Researcher: The target is an archaeal pyridoxamine 5'-phosphate oxidase family protein: MVSVPAEIIELMNAKETTKILVTASSDGQPHAIVCGSIFATPDGKAGVAEILMKRAAKNLKDTGKAALSIAAGPKAYELILSNPSRADSGPMFDGMKAKLAEMNLPCFAVWSFDVVEVWNESAGPDAGKKIC

The starting nanobody, numbered sequentially along its chain, is: EVQLVESGGGLVQPGGSLRLSCAASGYSITGYIMGWYRQAPGKGREFVAAINNEGDTAYADSVKGRFTISRDNSKNTVYLQMNSLRAEDTAVYYCAAIDSNTLDDPYWGQGTQVTVSS

Computed backbone of the complex, before any changes:
Amino acid sequence: MVSVPAEIIELMNAKETTKILVTASSDGQPHAIVCGSIFATPDGKAGVAEILMKRAAKNLKDTGKAALSIAAGPKAYELILSNPSRADSGPMFDGMKAKLAEMNLPCFAVWSFDVVEVWNESAGPDAGKKIC
Amino acid sequence: EVQLVESGGGLVQPGGSLRLSCAASGYSITGYIMGWYRQAPGKGREFVAAINNEGDTAYADSVKGRFTISRDNSKNTVYLQMNSLRAEDTAVYYCAAIDSNTLDDPYWGQGTQVTVSS
């Protein structure tokens, strides 16, 4: 797993940033959902809360293939994810459930991942470059 | 601006059924998580059910098996079918539209009263 740059983590936390979790089925069909609960840490972990993601959760269980796509204006990044893990108890789950409860949202589980690659997909001369 | 108007509440006997509707105007509910919440007197607002644009649903344990949420995007409307009603289901029921991307600052309806009493 790789270190996630602080600028990208900050962009994820910005309200206007579009946040998409992409998964793939056993036969390779991509599935994308808007996922406002994403987070990532500098030490290369990422996660999402399971609010409503039945097909995405099935894909994660079946294939383990995932990516996060985030975009705001001209800035865009892709985080390639591996090793999905689902937790419906414990400190990470309890913390996320409490955070979502402040927003009157349910939390049924937390999916966590290793970030293994970060790509620049922003418009401009650095488009398509691997950051780490 | 999204406006949400709930309807279909009323007085019903225990074991009875009601169907709530939430009509949205000013904006399409496509792309929102639509939810039902309820608030009994002296209590906080609690989650009841939610449905996303793909038709995935989630329910509070207290209503699972008795309530069914559905949406009709062509009518810009979300529904809550409530069966096997109990006294503890008595509350004001609120419709919410939740932006899947931001998750905060939901649009709320004004509420519709559901009273379950003999």
């Amino acid at each position: 797993m790789v270190s996630v740059p602080a600028e990208i983590i900050e962009l994820m936390n910005a309200k206007e940033t579009t946040k998409i979790l992409v998964t793939a089925s056993s036969d390779g069909q991509p599935h994308a959902i808007v996922c406002g609960s994403i987070f990532a840490t500098p030490d290369g972990k990422a996660g999402v809360a399971e609010i409503l993601m039945k097909r995405a959760a099935k894909n994660l269980k079946d294939t383990g293939k995932a990516a996060l796509s985030i975009a705001a204006g001209p800035k865009a990044y892709e985080l390639i994810l591996s090793n999905p893990s689902r937790a419906d108890s414990g400190p990470m789950f309890d913390g996320m459930k409490a955070k979502l409860a402040e927003m009157n949202l349910p939390c049924f589980a937390v999916w966590s991942f290793d970030v293994v690659e970060v790509w620049n997909e922003s418009a401009g001369p650095d488009a398509g470059k691997k950051i780490c | 601006e999204v406006q949400l108007v709930e309807s279909g509440g009323g007085l019903v006997q225990p074991g009875g059924s009601l169907r709530l509707s939430c009509a949205a105007s000013g904006y399409s509910i496509t792309g929102y998580i639509m939810g039902w919440y309820r608030q009994a007197p002296g209590k906080g607002r609690e989650f009841v059910a939610a449905i996303n644009n793909e038709g995935d649903t989630a329910y509070a344990d207290s209503v699972k098996g008795r309530f069914t949420i559905s949406r009709d995007n062509s009518k810009n409307t979300v529904y809550l079918q409530m069966n096997s009603l109990r006294a503890e289901d008595t509350a004001v029921y609120y419709c919410a539209a939740i932006d899947s991307n931001t998750l905060d600052d939901p649009y709320w309806g004004q509420g519709t009263q559901v009273t379950v009493s003999s």

Modeller: All structures and binding outcomes here are computed predictions, not measurements.

Researcher: If I introduce T57E and S100A, does predicted binding go down?

Modeller: No, it goes up, making this the running best. In CDR2, Glu57 loses Thr57's backbone hydrogen bond to target Lys54. In CDR3, Ala100 behaves like serine, resting against target Val34 and bonding backbone to backbone with Gly36. A methyl may suit that greasy neighbour better than a hydroxyl, but neither mutation is isolated.

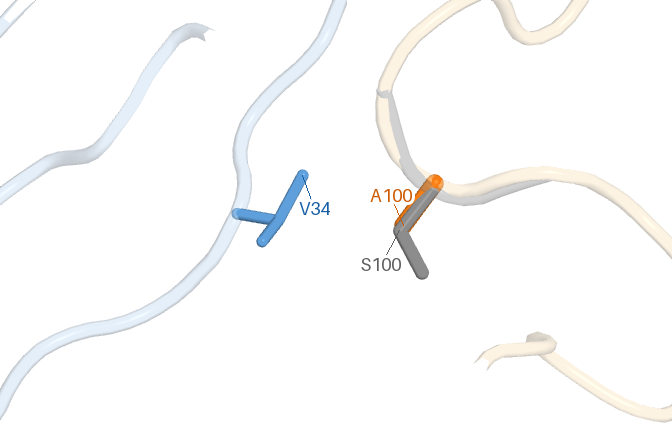
S100A beside target Val34, with the old side chain gray, the new one orange and target residues blue. Here and below, any dashes link polar atoms that lie close in one sampled model; the discussion ignores those that don't recur across predictions.

Researcher: How does modelled binding shift with I33F, D56S and D104R?

Modeller: Downward. Phe33 in CDR1 reaches target Ile51 as well as Leu52, but Ser56 gives up aspartate's packing against target Leu52 and Lys54. Arg104 replaces a salt bridge to target Lys15 with a meeting of like charges. Removing acids near lysines plausibly hurts, though the blame could be shared.

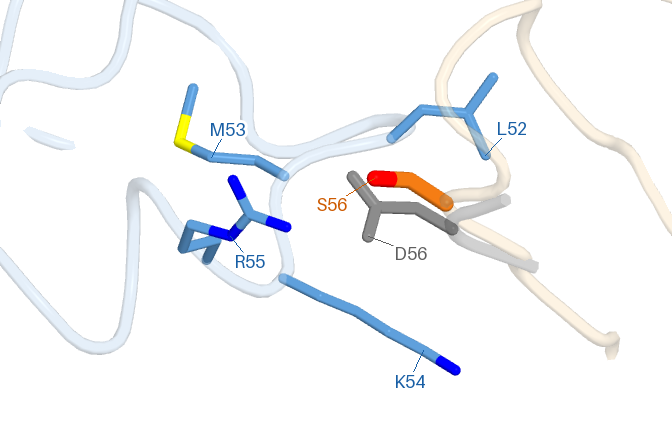
D56S near target Leu52, Met53 and Lys54.

Researcher: Does T30G improve predicted affinity?

Modeller: No, it holds about steady. Neither residue at this CDR1 position makes lasting contact with the target, and we keep threonine.

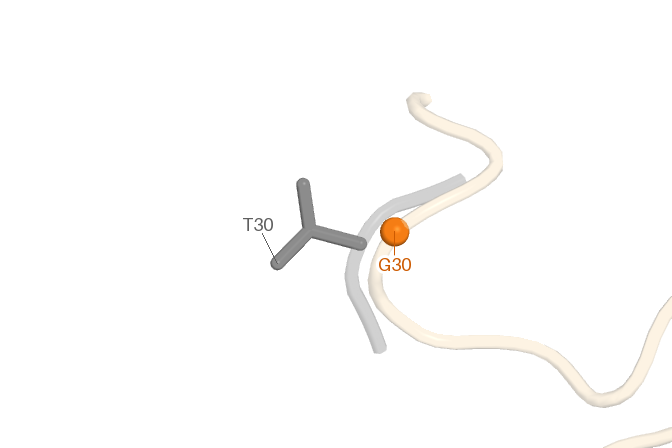
T30G, with no target residue close enough to draw.

Researcher: With A100S and N101D, is the predicted binder stronger or weaker than the running best?

Modeller: Far weaker, with no reliable bound arrangement. Asn101 had hydrogen-bonded to the backbone of target Thr17 and Lys19 while lying against Thr18 and Val34. The starting design accommodates Ser100, so I suspect Asp101, which adds charge and cannot donate side-chain hydrogen bonds as asparagine does.

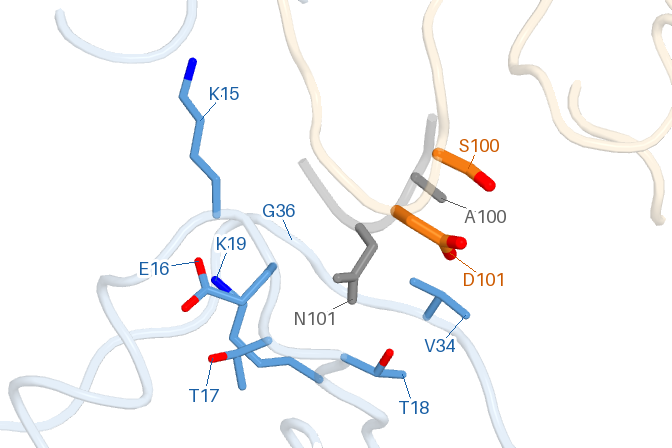
A100S and N101D near target Thr17, Thr18, Lys19 and Val34.

Researcher: Which is predicted to bind more tightly, the running best or a variant with D56P and A58G?

Modeller: The running best, by far. Pro56 still meets target Lys54 but leaves Leu52, and Gly58 lacks the methyl that nestled against target Leu52 and Phe108. The salt bridge from binder Asp105 to target Lys15 also goes. A rigid proline near a flexible glycine may reshape CDR2.

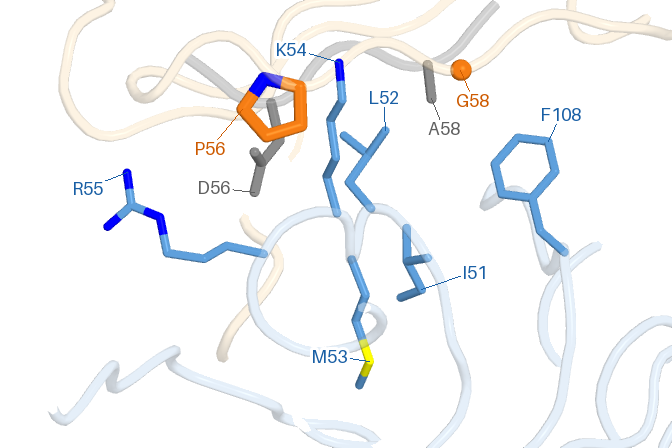
D56P and A58G near target Leu52, Lys54 and Phe108.

Researcher: Is the binder expected to bind better with L103T?

Modeller: No, much worse. This CDR3 leucine lies against target Gly36, Ser37 and Leu105. Threonine leaves Gly36 and picks up target Leu100 and Met103, while the binder's Thr102 and Asp105 lose target Lys15. A shorter, polar side chain probably fills this largely hydrophobic site poorly and shifts the loop.

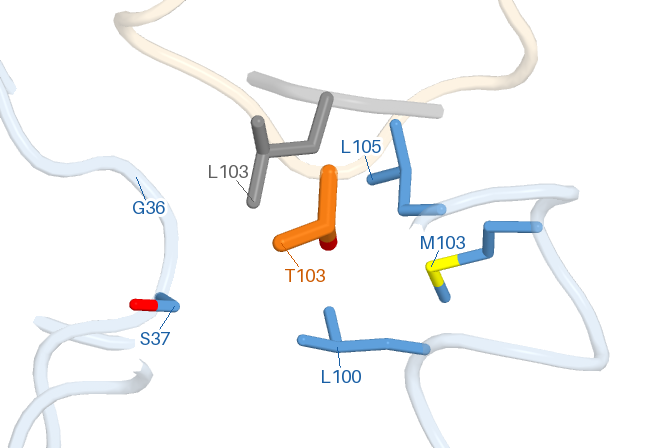
L103T among target Gly36, Ser37, Leu100, Met103 and Leu105.

Researcher: If I introduce T102N, does predicted binding fall?

Modeller: No, it rises, and this becomes the running best. Asn102 keeps threonine's contact with target Lys15 and adds a hydrogen bond to its backbone. The amide's longer reach seems to outweigh a lost contact between binder Ile98 and target Leu105.

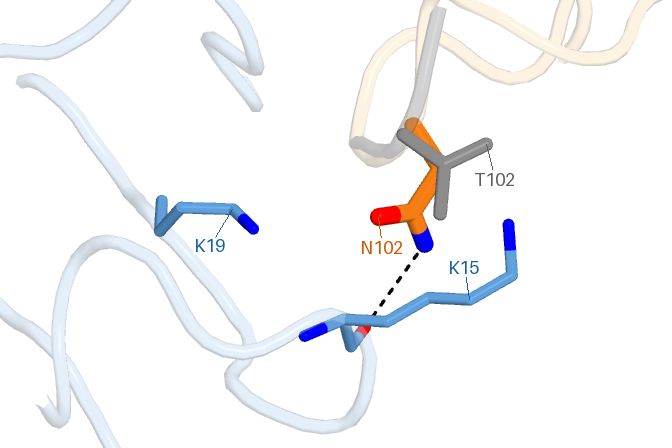
T102N beside target Lys15 and Lys19.

Researcher: How does I51P shift computed binding, if at all?

Modeller: Sharply downward. Both residues only graze target Leu52, so the effect looks indirect. Binder Glu54 gains contacts with target Lys54 and Arg55, while binder Asp56 loses Leu52 and its hydrogen bond to the Lys54 backbone. Proline probably distorts the strand entering CDR2.

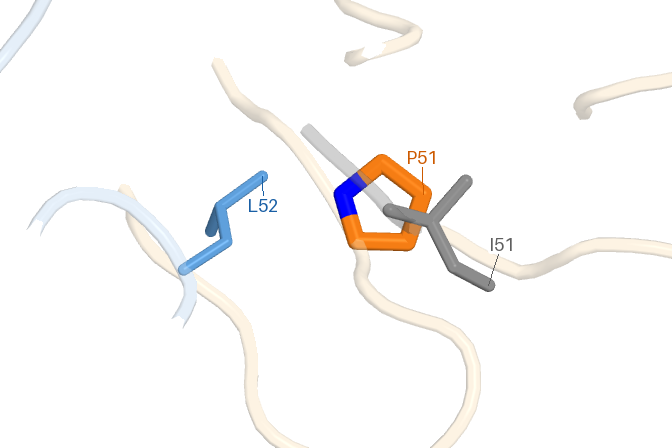
I51P near target Leu52.

Researcher: Does E57M improve the expected affinity?

Modeller: No, it is about level, so Glu57 stays. Both side chains merely brush target Leu52 and Lys54, suggesting that charge matters little here.

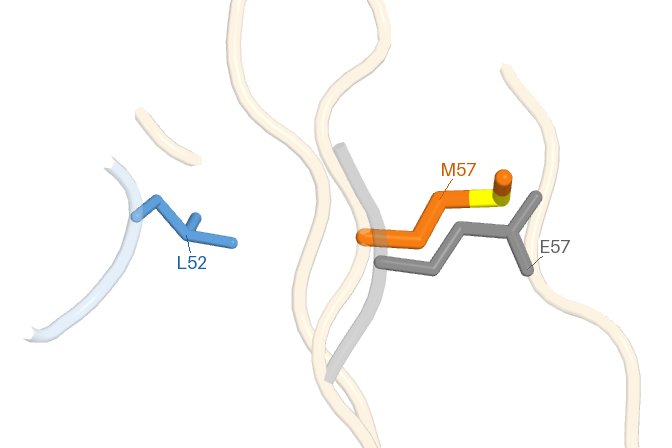
E57M near target Leu52.

Researcher: Do I33L, D56I and E57F together give a stronger or weaker predicted binder?

Modeller: A much weaker one. Leu33 still meets target Leu52, and Phe57 hardly reaches it. Ile56 preserves the packing but loses the hydrogen bond to target Lys54's backbone. Over in CDR3, Asn101 loses its bonds to target Thr17 and Lys19, hinting that the whole binder shifts. No single mutation can be blamed.

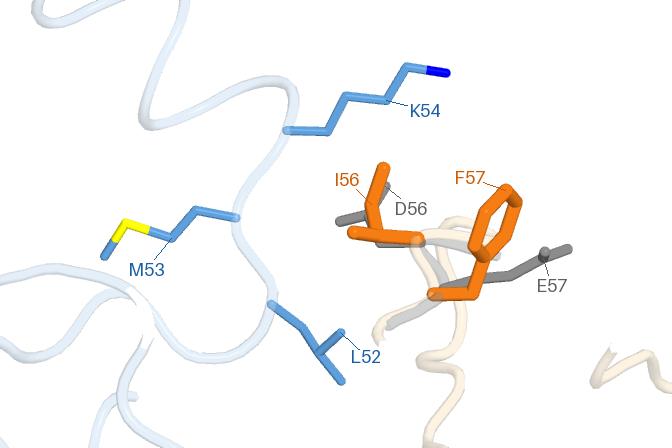
D56I and E57F near target Leu52, Met53 and Lys54.

Researcher: Compare the running best with a variant carrying I51T, E57T and P106R. Which is modelled to bind more tightly?

Modeller: The variant, which becomes the running best. Both threonines only skim target Leu52. In CDR3, Pro106 had no stable contact, whereas Arg106 hydrogen-bonds to the backbone of target Met103. Binder Leu103 now also touches Met103, and the backbone of framework Arg45 bonds to target Asn104. Arginine's long reach is a plausible cause, though this round doesn't isolate it.

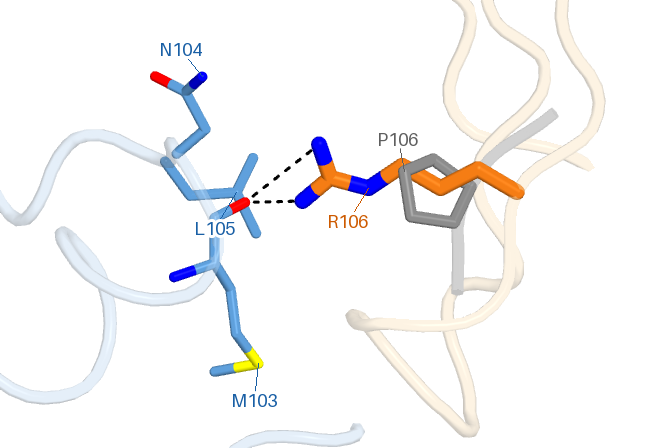
P106R beside target Met103, Asn104 and Leu105.

Researcher: Is predicted binding better with N101H and L103F?

Modeller: No, far worse. His101 stays against target Thr18 and Val34 but loses the hydrogen bonds to Thr17 and Lys19. Phe103 trades target Ser37 for Ile51 and Leu100. The binder's Asn102 hydrogen bond and Asp105 salt bridge to target Lys15 vanish too. Either ring may be too bulky for CDR3 to seat properly.

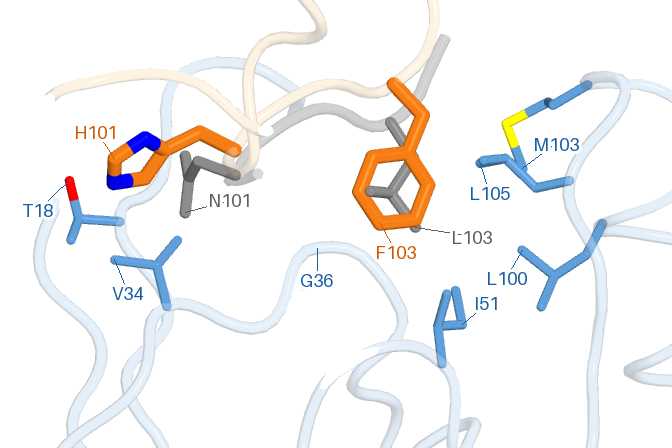
N101H and L103F among target Thr18, Val34, Gly36 and Leu105.

Researcher: If I introduce D105S and R106N, does computed binding go down?

Modeller: Yes, it drops. Neutral Ser105 cannot form the salt bridge to target Lys15, and the shorter Asn106 loses the bond to target Met103. Binder Arg45 and Leu103 also lose their recent gains. Binder Ile98 regains target Leu105 and Asn102 bonds to target Lys19, but apparently that doesn't compensate.

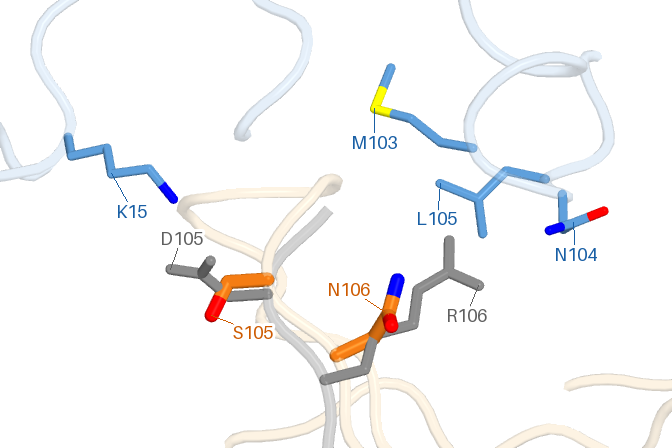
D105S and R106N near target Lys15, Met103 and Asn104.

Researcher: How does predicted binding shift with N52D and D104G?

Modeller: Hardly at all, so neither is kept. Asp52 still rests on target Leu52 but loses the hydrogen bond to its backbone, and Gly104 largely lets go of target Met103. The contacts don't explain why these losses cost so little.

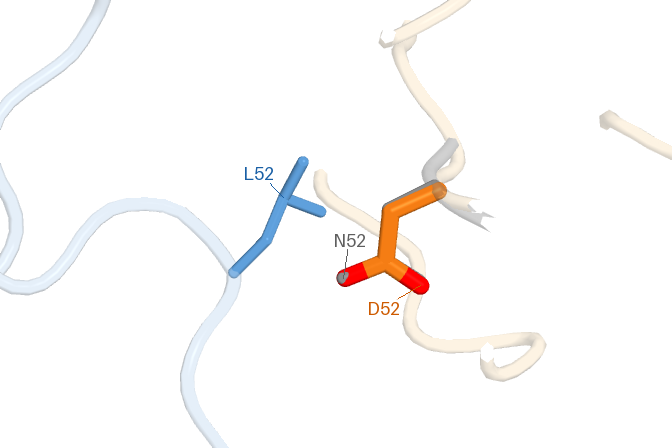
N52D beside target Leu52.

Researcher: Does A58W improve modelled affinity?

Modeller: No, it falls steeply. Alanine sits against target Phe108, and tryptophan spreads further, onto Ile51, Leu52 and Lys54. Yet the binder's Asn52 and Asp56 both lose target Leu52, so the large ring probably wedges CDR2 away.

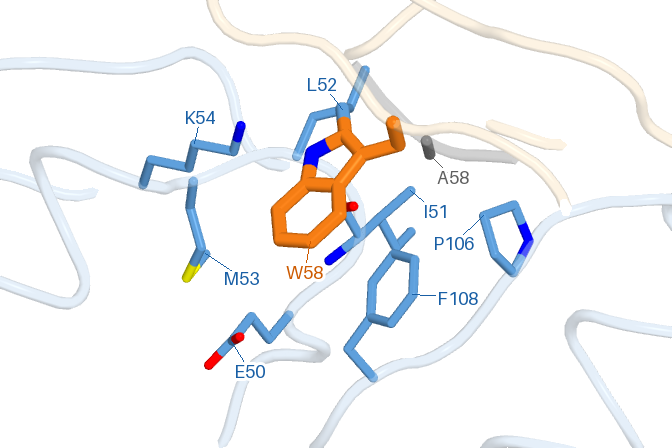
A58W among target Ile51, Leu52, Lys54 and Phe108.

Researcher: Which design is best overall?

Modeller: The one carrying I51T, S100A, T102N and P106R, with position 57 back at threonine. It has a confidently modelled interface and is predicted to bind far better than the start: EVQLVESGGGLVQPGGSLRLSCAASGYSITGYIMGWYRQAPGKGREFVAATNNEGDTAYADSVKGRFTISRDNSKNTVYLQMNSLRAEDTAVYYCAAIDANNLDDRYWGQGTQVTVSS

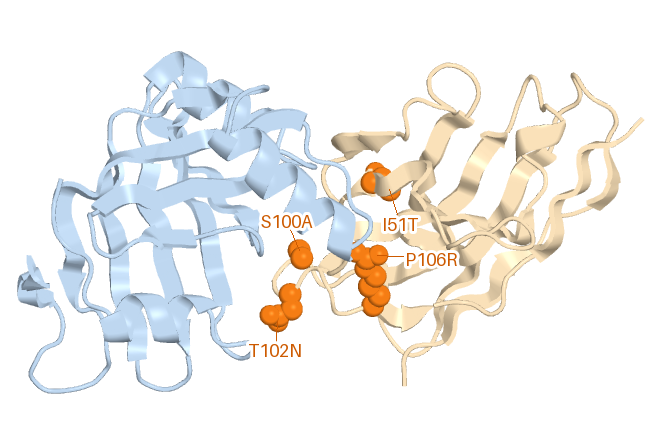
The final complex, with the target pale blue, the binder pale orange and side chains that differ from the start as orange spheres.

Researcher: What does this target want from a binder?

Modeller: The predictions favor a CDR3 that hydrogen-bonds to the target's backbone: amides at 101 and 102 for target Thr17, Lys19 and Lys15, and probably a long donor like Arg106 for target Met103. They also favor a small residue at 100 beside target Val34, leucine at 103 against target Gly36 and Leu105, and an acid at 105 facing target Lys15.

In CDR2, they favor Asp56 by target Lys54 and a compact Ala58 against target Phe108. Binder Ile33 and Asn52 cover target Leu52, while framework Tyr37, Arg45 and Phe47 hold target Asn104 and Pro106. Binder positions 30 and 57 look tolerant.

They disfavor proline at 51, tryptophan at 58, threonine at 103 and, less certainly because those mutations came in groups, replacing Asn101 or Asp56. Extra contact from a bulky side chain is not expected to help if it displaces the interactions around it.